Fe-S-cluster-containing hydrogenase component 2 from Peptococcaceae, the target here, presents a greasy patch hemmed in by charge. Ile14, Val18, Met21, Phe27, Trp117 and Pro119 offer hydrophobic surface, while Arg13, Arg25, Glu16, Glu22 and Glu26 sit around them. A binder therefore had to bury oily side chains without stranding a charge or leaving polar groups unpaired. The target's loops added a second demand, because backbone groups at Gly11, Cys12 and Phe27 could pair with a binder strand.

The starting design, a 63-residue minibinder, met the patch with helix 1 and the loops with strands 1 and 2. Poses and effects on binding alike were computed from modelled interfaces; none was measured at the bench. Edits always refer to the binder, and each candidate was compared with the baseline, the best design up to that point.

Target sequence: MLTVNEKLCTGCRICEQVCSMEHHREFNAGLSRIKIASKWPEEEKVILCRQCKAQSCIKACPQGALTFNGFVVLDNDRCDSCGKCLEACPFGFNLKDKENKPLFCDTCQGNYQCVNWCPSKAIRKGGE

Starting binder, the first baseline: QDAFYKILKKIVEIIKNNKGKSREEVVREIKEVVTEIAKKNGLEVQGITADGPRGIDIIIRPA

This is the structural model for those sequences.
């Protein structure tokens, strides 16, 4: 499970760059599974799948396209891009690709690069 | 691949050592180092723009 302390986030967006690089071999925030929504002068908002145990997204999917195997896994063939999983997220996760399919965190296969590269340690692995 | 990590390392270094620097100076330093590393390593810089008071939006892909 990932935890976020938004008080520590500086809004630098390094996490977006490393996430897109890890998954797509390029820097491109549009391909990232994490987003920093600027709320200046207030705290930055960190939008990512926390991999929580609530599983509201799984329960909300009418196609049964989501499973939990240590993290949320999307079956792209079952997903009809309806967005109900995003509406159900208690953390406000709302990232989607060009086909409107959700961009859930997949842990970088256990590497957690957004955690490793966050300069202020606003994003941490833990909270099991 | 190595070039992307070199870029990330330099950006983090600049951000951590920014005390007393203006936002514009930090952005300029990042643009200079990113552009230099990308050019030396065959990466195409499609954009480097300030985003919000503290963020930098960077678009770079293999050439």
């Amino acid at each position: 499970m990932l935890t976020v302390n938004e008080k520590l986030c500086t809004g630098c967006r390094i996490c977006e760059q490393v996430c897109s690089m890890e998954h797509h071999r390029e820097f491109n925030a549009g391909l990232s599974r994490i987003k920093i929504a600027s709320k200046w002068p207030e705290e930055e908002k960190v939008i990512l799948c926390r991999q929580c145990k609530a599983q509201s997204c799984i329960k909300a999917c009418p196609q049964g396209a989501l499973t939990f195997n240590g993290f949320v896994v999307l079956d792209n063939d079952r997903c009809d891009s309806c967005g109900k999983c995003l509406e159900a997220c208690p953390f406000g996760f709302n990232l989607k690709d060009k086909e409107n399919k959700p961009l859930f965190c997949d842990t970088c296969q256990g590497n957690y690069q957004c955690v490793n590269w966050c300069p202020s340690k606003a994003i941490r692995k833990g909270g099991e | 691949q190595d070039a992307f990590y070199k870029i990330l390392k330099k950006i983090v270094e600049i951000i951590k050592n920014n005390k007393g620097k203006s936002r514009e100076e930090v952005v300029r330093e990042i643009k200079e180092v990113v552009t230099e590393i990308a050019k030396k390593n065959g990466l195409e810089v499609q954009g480097i723009t300030a985003d919000g008071p503290r963020g930098i939006d960077i678009i770079i892909r293999p050439a």

### Candidate 1: F4H, L8W, D57E

On helix 1, Phe4 packed against the target's Met21, Arg25, Glu26 and Phe27, and Leu8 filled the space between Ile14, Val18, Phe27 and Trp117. Asp57, on strand 2, formed a salt bridge with the target's Arg13. With all three edited, predicted binding was greatly reduced, and the baseline stayed. The model could not place this binder reliably, so there were no new contacts to read. Trp is much bulkier than Leu and may not have fitted, but the three effects cannot be separated.

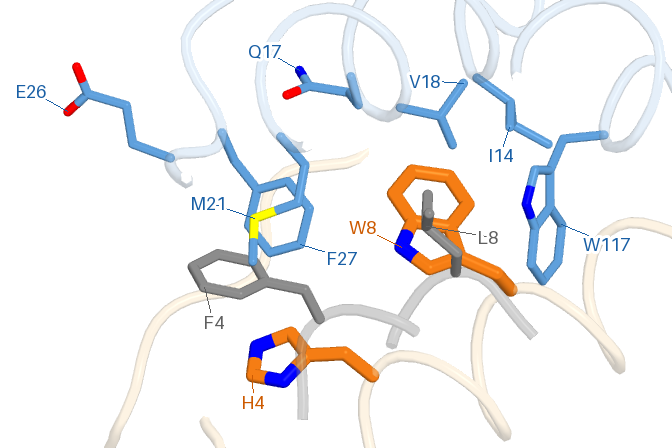
F4H and L8W on helix 1, with the old side chains gray, the new ones orange and target residues including Ile14, Val18, Phe27 and Trp117 blue. In every panel, a dashed line is a polar contact in that particular model; the text follows the consensus of the predictions, so the two can differ.

### Candidate 2: F4H, I7M, G55A

Phe4 again gave up its place beside Met21, Arg25, Glu26 and Phe27. Its neighbor Ile7 packed on the target's Phe27, and Gly55 on strand 2 shared a backbone hydrogen bond with the target's Gly11. This candidate was expected to be a far weaker binder, so the baseline was kept. His4 touched only Met21 and Phe27, Met7 still met Phe27, and Ala55 leaned on Arg13 without the bond to Gly11. Lost packing and lost backbone pairing may both have contributed.

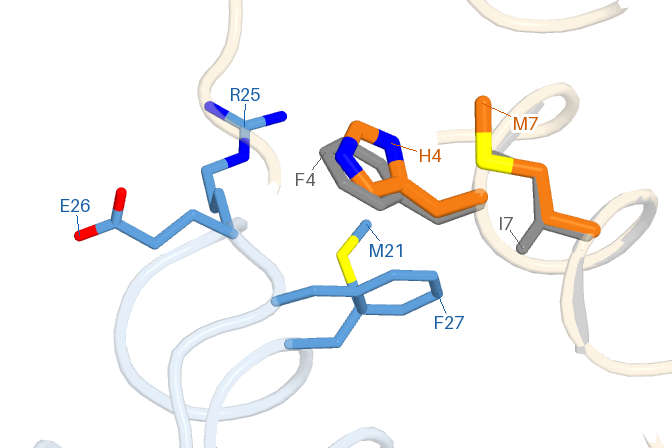
F4H and I7M beside the target's Met21, Arg25, Glu26 and Phe27.

### Candidate 3: I60Y

Ile60, on strand 2, did two jobs at the target's Phe27: its side chain packed there, and its backbone formed a hydrogen bond. The single edit to Tyr was predicted to destabilize the complex severely, and the baseline did not change. No trustworthy pose came out, so the loss cannot be traced to a particular contact. The larger, more polar Tyr side chain may simply have suited this spot poorly.

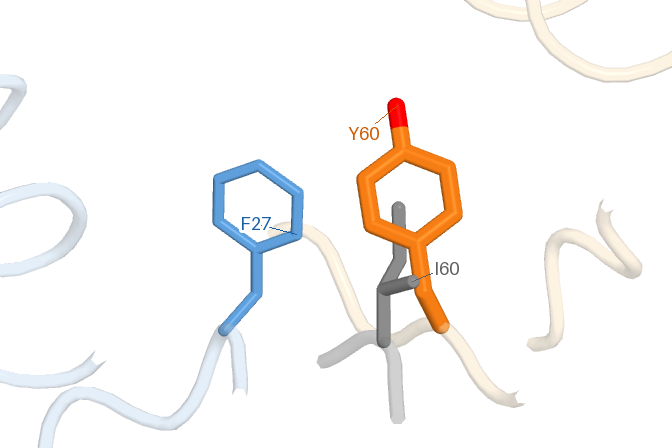
I60Y beside the target's Phe27.

### Candidate 4: Y5W

Tyr5 lay on helix 1 against the target's Met21 and Trp117, with a hydrogen bond to Glu22. Swapping it for Trp was expected to reduce affinity, and the baseline stood. Trp5 kept both packing partners and added Val18, but the bond to Glu22 was gone. That loss probably outweighed the extra hydrophobic contact.

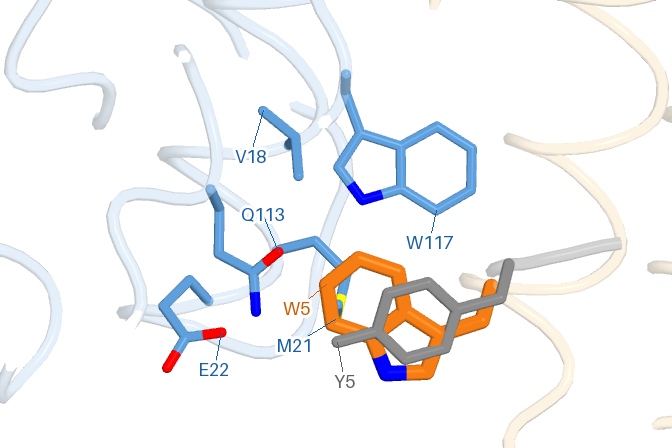
Y5W among the target's Val18, Met21, Glu22, Gln113 and Trp117.

### Candidate 5: F4Y, K9E, I56T

Phe4 held its four-residue pocket, Lys9 lay against the target's Trp117, and Ile56 on strand 2 came only marginally near Cys12, Arg13 and Gln17. Together the edits left predicted binding reduced, and the baseline was retained. Tyr4 kept all of Phe4's contacts and gained a side-chain hydrogen bond to the backbone of Arg25. Glu9 still packed on Trp117, and Thr56 was as peripheral as Ile56. The contacts therefore do not explain the loss, and no single edit can be blamed.

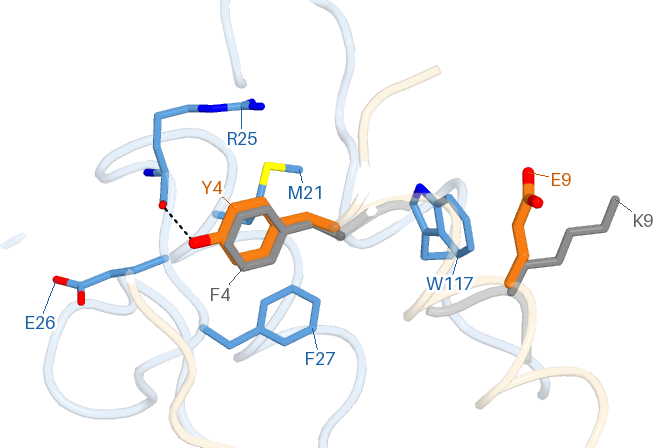
F4Y and K9E, with the target's Met21, Arg25, Glu26, Phe27 and Trp117.

### Candidate 6: I15Q

Ile15, further along helix 1, packed on the target's Ile14. Its replacement by Gln was predicted to stabilize the complex, and this candidate became the new baseline. Gln15 left Ile14 and came only loosely near Cys12. Elsewhere, Asp2 gained a salt bridge with Arg25, Leu8 reached Gln17, and Ile56 formed a backbone hydrogen bond with Cys12, although Asp51 and Asp57 no longer packed on Arg13. A polar side chain may be the better choice at a position with so little to bury against.

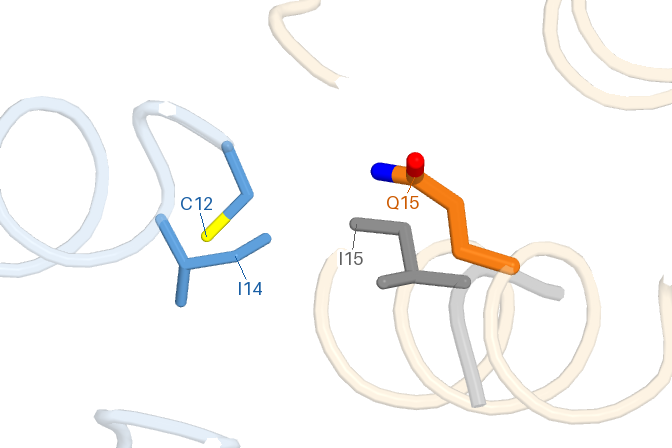
I15Q near the target's Cys12 and Ile14.

### Candidate 7: D51M

Asp51, on strand 1, formed a salt bridge with the target's Arg13. Exchanging it for Met left predicted binding essentially unchanged, so the baseline remained. Met51 packed on Arg13 instead, while Asp2 lost its salt bridge with Arg25 and Leu8 its contact with Gln17. Packing along the arginine's side chain may have made up for the missing charge pair.

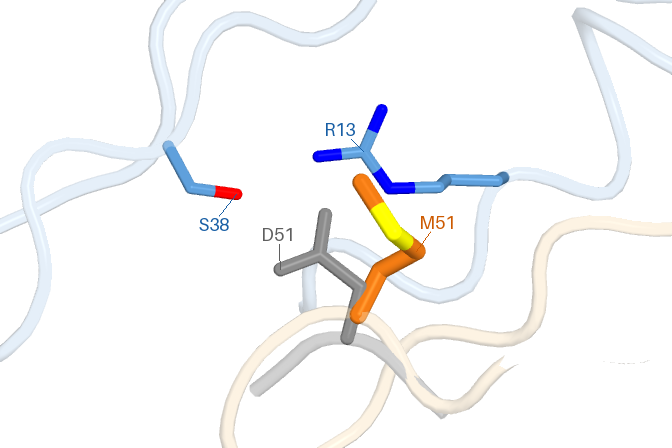
D51M beside the target's Arg13 and Ser38.

### Candidate 8: F4M

Phe4 still packed on the target's Met21, Arg25, Glu26 and Phe27. As a lone edit, Met was expected to bind about as well as Phe, and the baseline was not replaced. Met4 touched the same four residues. Around it, Asp57 gained a hydrogen bond to Gln17, and Ile58 packed there too, but Asp2 lost its salt bridge with Arg25 and Leu8 its contact with Ile14. Both side chains are large and hydrophobic, which may be why they were interchangeable.

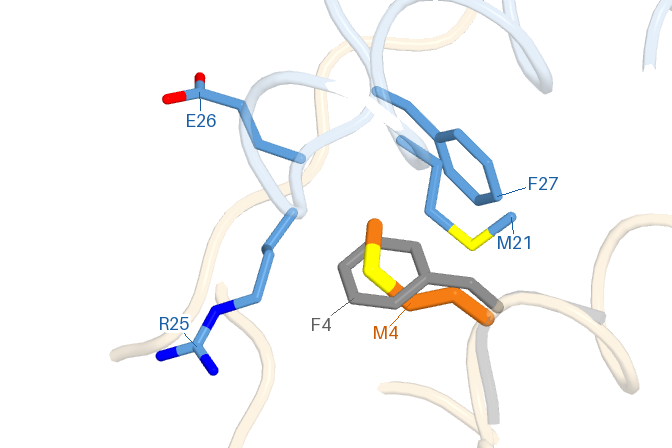
F4M among the target's Met21, Arg25, Glu26 and Phe27.

### Candidate 9: F4M, V12I, I58L

Here F4M returned with two companions. Val12, on helix 1, packed on the target's Ile14, and Ile58, on strand 2, packed on Phe27. The combination was expected to enhance affinity, and it became the new baseline. Met4 kept its usual partners, Ile12 reached Trp117 and Pro119 as well as Ile14, and Leu58 touched Gln17 along with Phe27. Since F4M alone had made no clear difference, the gain probably needed one or both of the other edits, perhaps through wider hydrophobic contact.

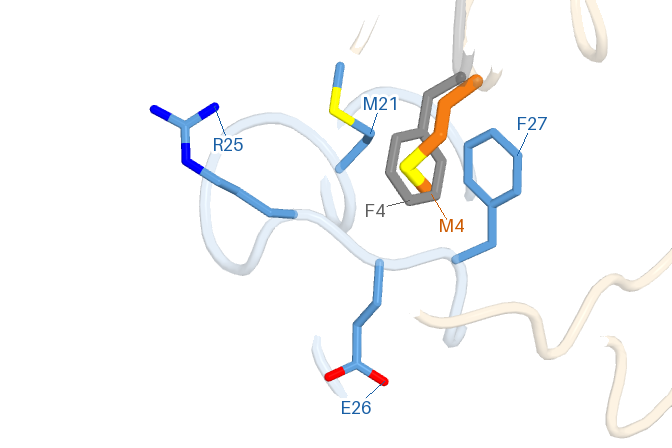
F4M, as combined with V12I and I58L, beside the target's Met21, Arg25, Glu26 and Phe27.

### Candidate 10: I56V

Ile56 now shared a backbone hydrogen bond with the target's Cys12. Shortening its side chain to Val was predicted to weaken binding, and the baseline held. Val56 lost that bond and sat only near Cys12, Arg13 and Gln17, while neighboring Gly55 gained a backbone bond with Gly11. One pairing replaced another, so the likelier costs are Val's smaller hydrophobic surface and the contact Arg54 lost with Cys12.

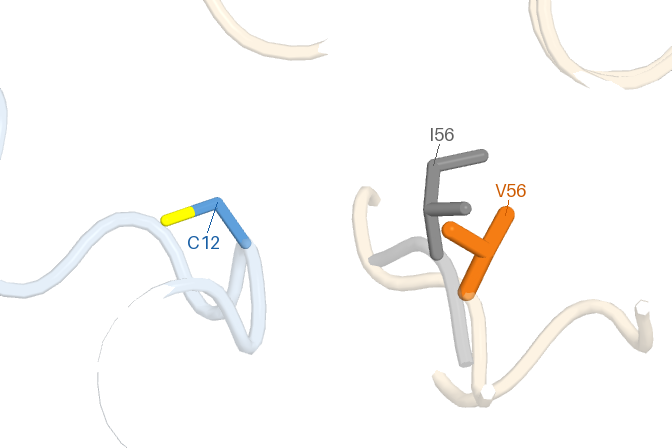
I56V beside the target's Cys12.

### Candidate 11: E44R, I56V, D57E

Glu44 had no steady contact with the target, Ile56 paired with Cys12 through its backbone, and Asp57 sat close to the target's Glu16, a like charge. The trio was expected to be a much weaker binder, and the baseline stayed in place. Arg44 still touched nothing steadily, Val56 formed a hydrogen bond to Gln17 through its backbone, and Glu57 packed on Ala29. I56V had already been unfavorable alone; the further loss cannot be divided between E44R and D57E.

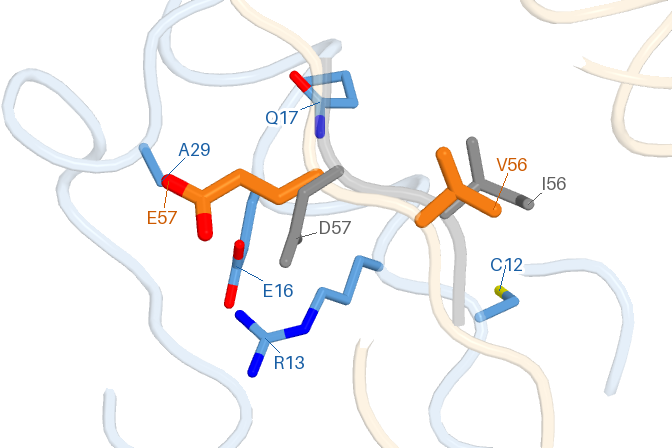
I56V and D57E near the target's Cys12, Arg13, Glu16, Gln17 and Ala29.

### Candidate 12: I59L

Ile59, on strand 2, merely skirted the target's Phe27. With Leu in its place, predicted binding did not move appreciably, and the baseline was kept. Leu59 packed on Asn28, a polar neighbor that probably offered a hydrophobic side chain little benefit.

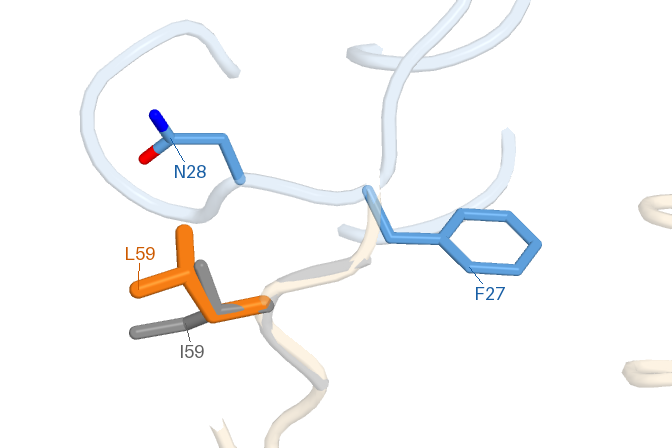
I59L near the target's Phe27 and Asn28.

### Candidate 13: M4I, Y5L, D57Y

Met4 covered Met21, Arg25, Glu26 and Phe27; Tyr5 packed on Met21 and Trp117 and bonded to Glu22; Asp57 lay near Glu16. Changing all three was predicted to destabilize the complex strongly, leaving the baseline as it was. Ile4 kept only Met21 and Phe27, and Leu5 only Trp117. Tyr57 did gain packing on Arg13 and Ala29 and a hydrogen bond to Arg13. The helix contacts given up, including the bond to Glu22, probably mattered more.

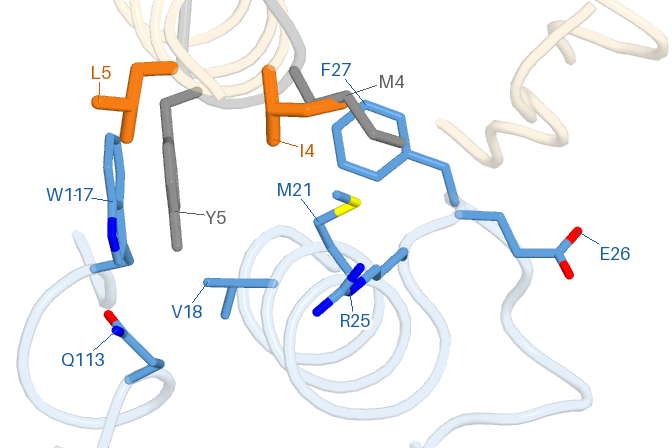
M4I and Y5L among target residues including Met21, Arg25, Glu26, Phe27 and Trp117.

### Candidate 14: I7L

Ile7 packed on the target's Phe27. Its isomer Leu was expected to be a weaker choice, and the baseline survived. Leu7 still met Phe27, but nearby Met4 lost its contact with Arg25. The change in side-chain shape may have disturbed the local packing.

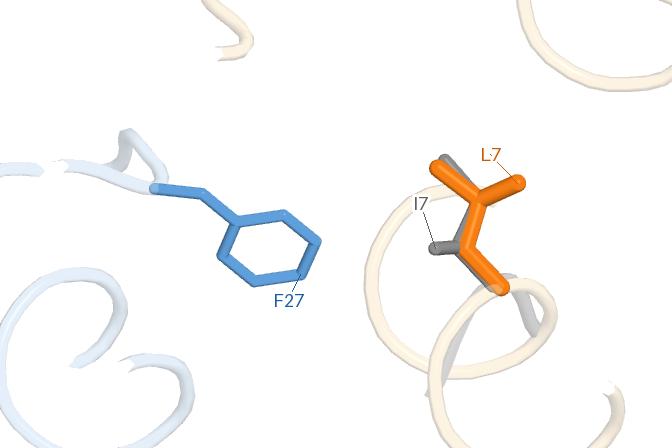
I7L beside the target's Phe27.

### Candidate 15: I12V, D51E, I56L

Ile12 packed on Ile14, Trp117 and Pro119, Asp51 held a salt bridge with Arg13, and Ile56 had its backbone bond with Cys12. The three edits together were expected to reduce affinity sharply, and the baseline stood. Val12 no longer reached Pro119, Glu51 packed on Arg13 without the salt bridge, and Leu56 lost the bond with Cys12. Several small losses may have added up, with no way to rank them.

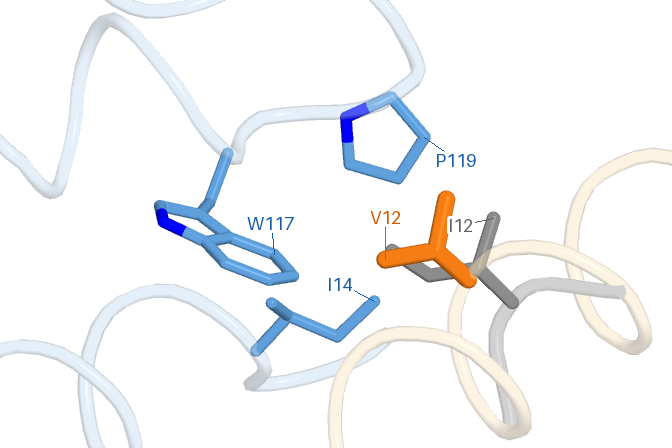
I12V beside the target's Ile14, Trp117 and Pro119.

### Candidate 16: Q1H

Gln1, in the loop before helix 1, had no steady contact with the target. Its edit to His left predicted binding reduced, so the baseline was unchanged. His1 had no steady contact either, and the interface offers no explanation.

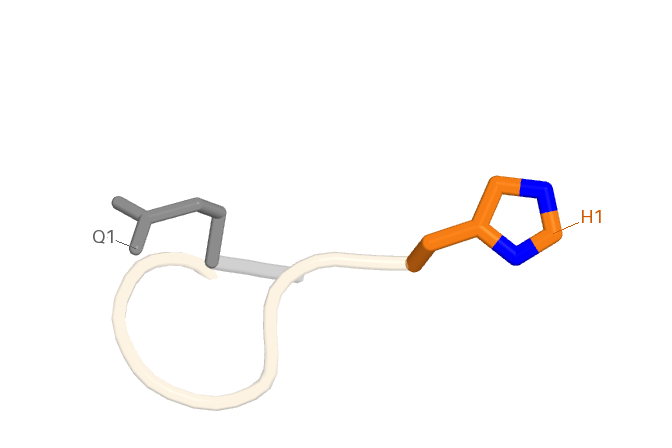
Q1H, with the old binder laid onto the new pose and no target residue close enough to be drawn.

### The final design and what this target wants

The best design overall was candidate 9, which carried I15Q, F4M, V12I and I58L and was predicted to bind far more strongly than the start.

Final binder: QDAMYKILKKIIEIQKNNKGKSREEVVREIKEVVTEIAKKNGLEVQGITADGPRGIDLIIRPA

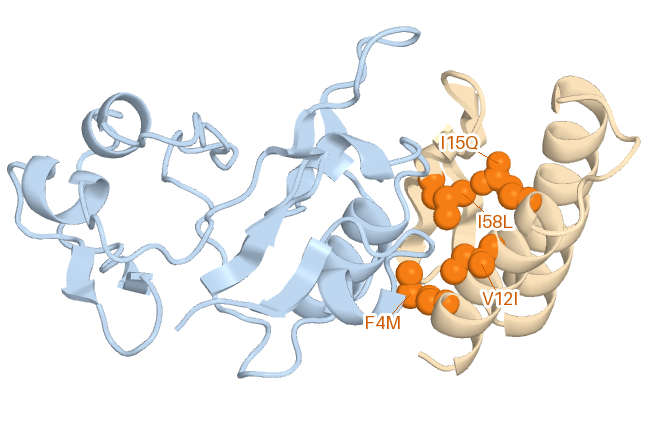
The whole final complex, with the target pale blue, the binder pale orange and the side chains that differ from the start as orange spheres.

The predictions favor a hydrophobic helix face with a few well-placed polar groups. Position 4 wants a large, flexible or aromatic hydrophobic side chain: Phe and Met were equivalent alone, while His and Ile appeared only in losing combinations. Position 5 favors Tyr, which both packs and bonds to the target's Glu22; Trp was worse alone. Position 7 prefers Ile to Leu against Phe27. Leu8 sits at the center of the patch, and its only replacement, Trp, failed in company. Ile12 and Leu58 arrived in a winning combination, so their separate worth is unproven. At position 15, polar Gln beat Ile.

On strand 2, Ile is favored at positions 56 and 60: Val at 56 and Tyr at 60 each lost alone, Tyr heavily. Position 59 tolerated Leu, and position 51 accepted Met in place of its salt bridge with Arg13. Asp57 is less settled. It lies near the target's Glu16, yet Glu and Tyr there were tried only within losing combinations.

The things to avoid are bulky replacements at snug hydrophobic positions, the loss of the Tyr5 bond to Glu22, and the assumption that an added contact means stronger predicted binding.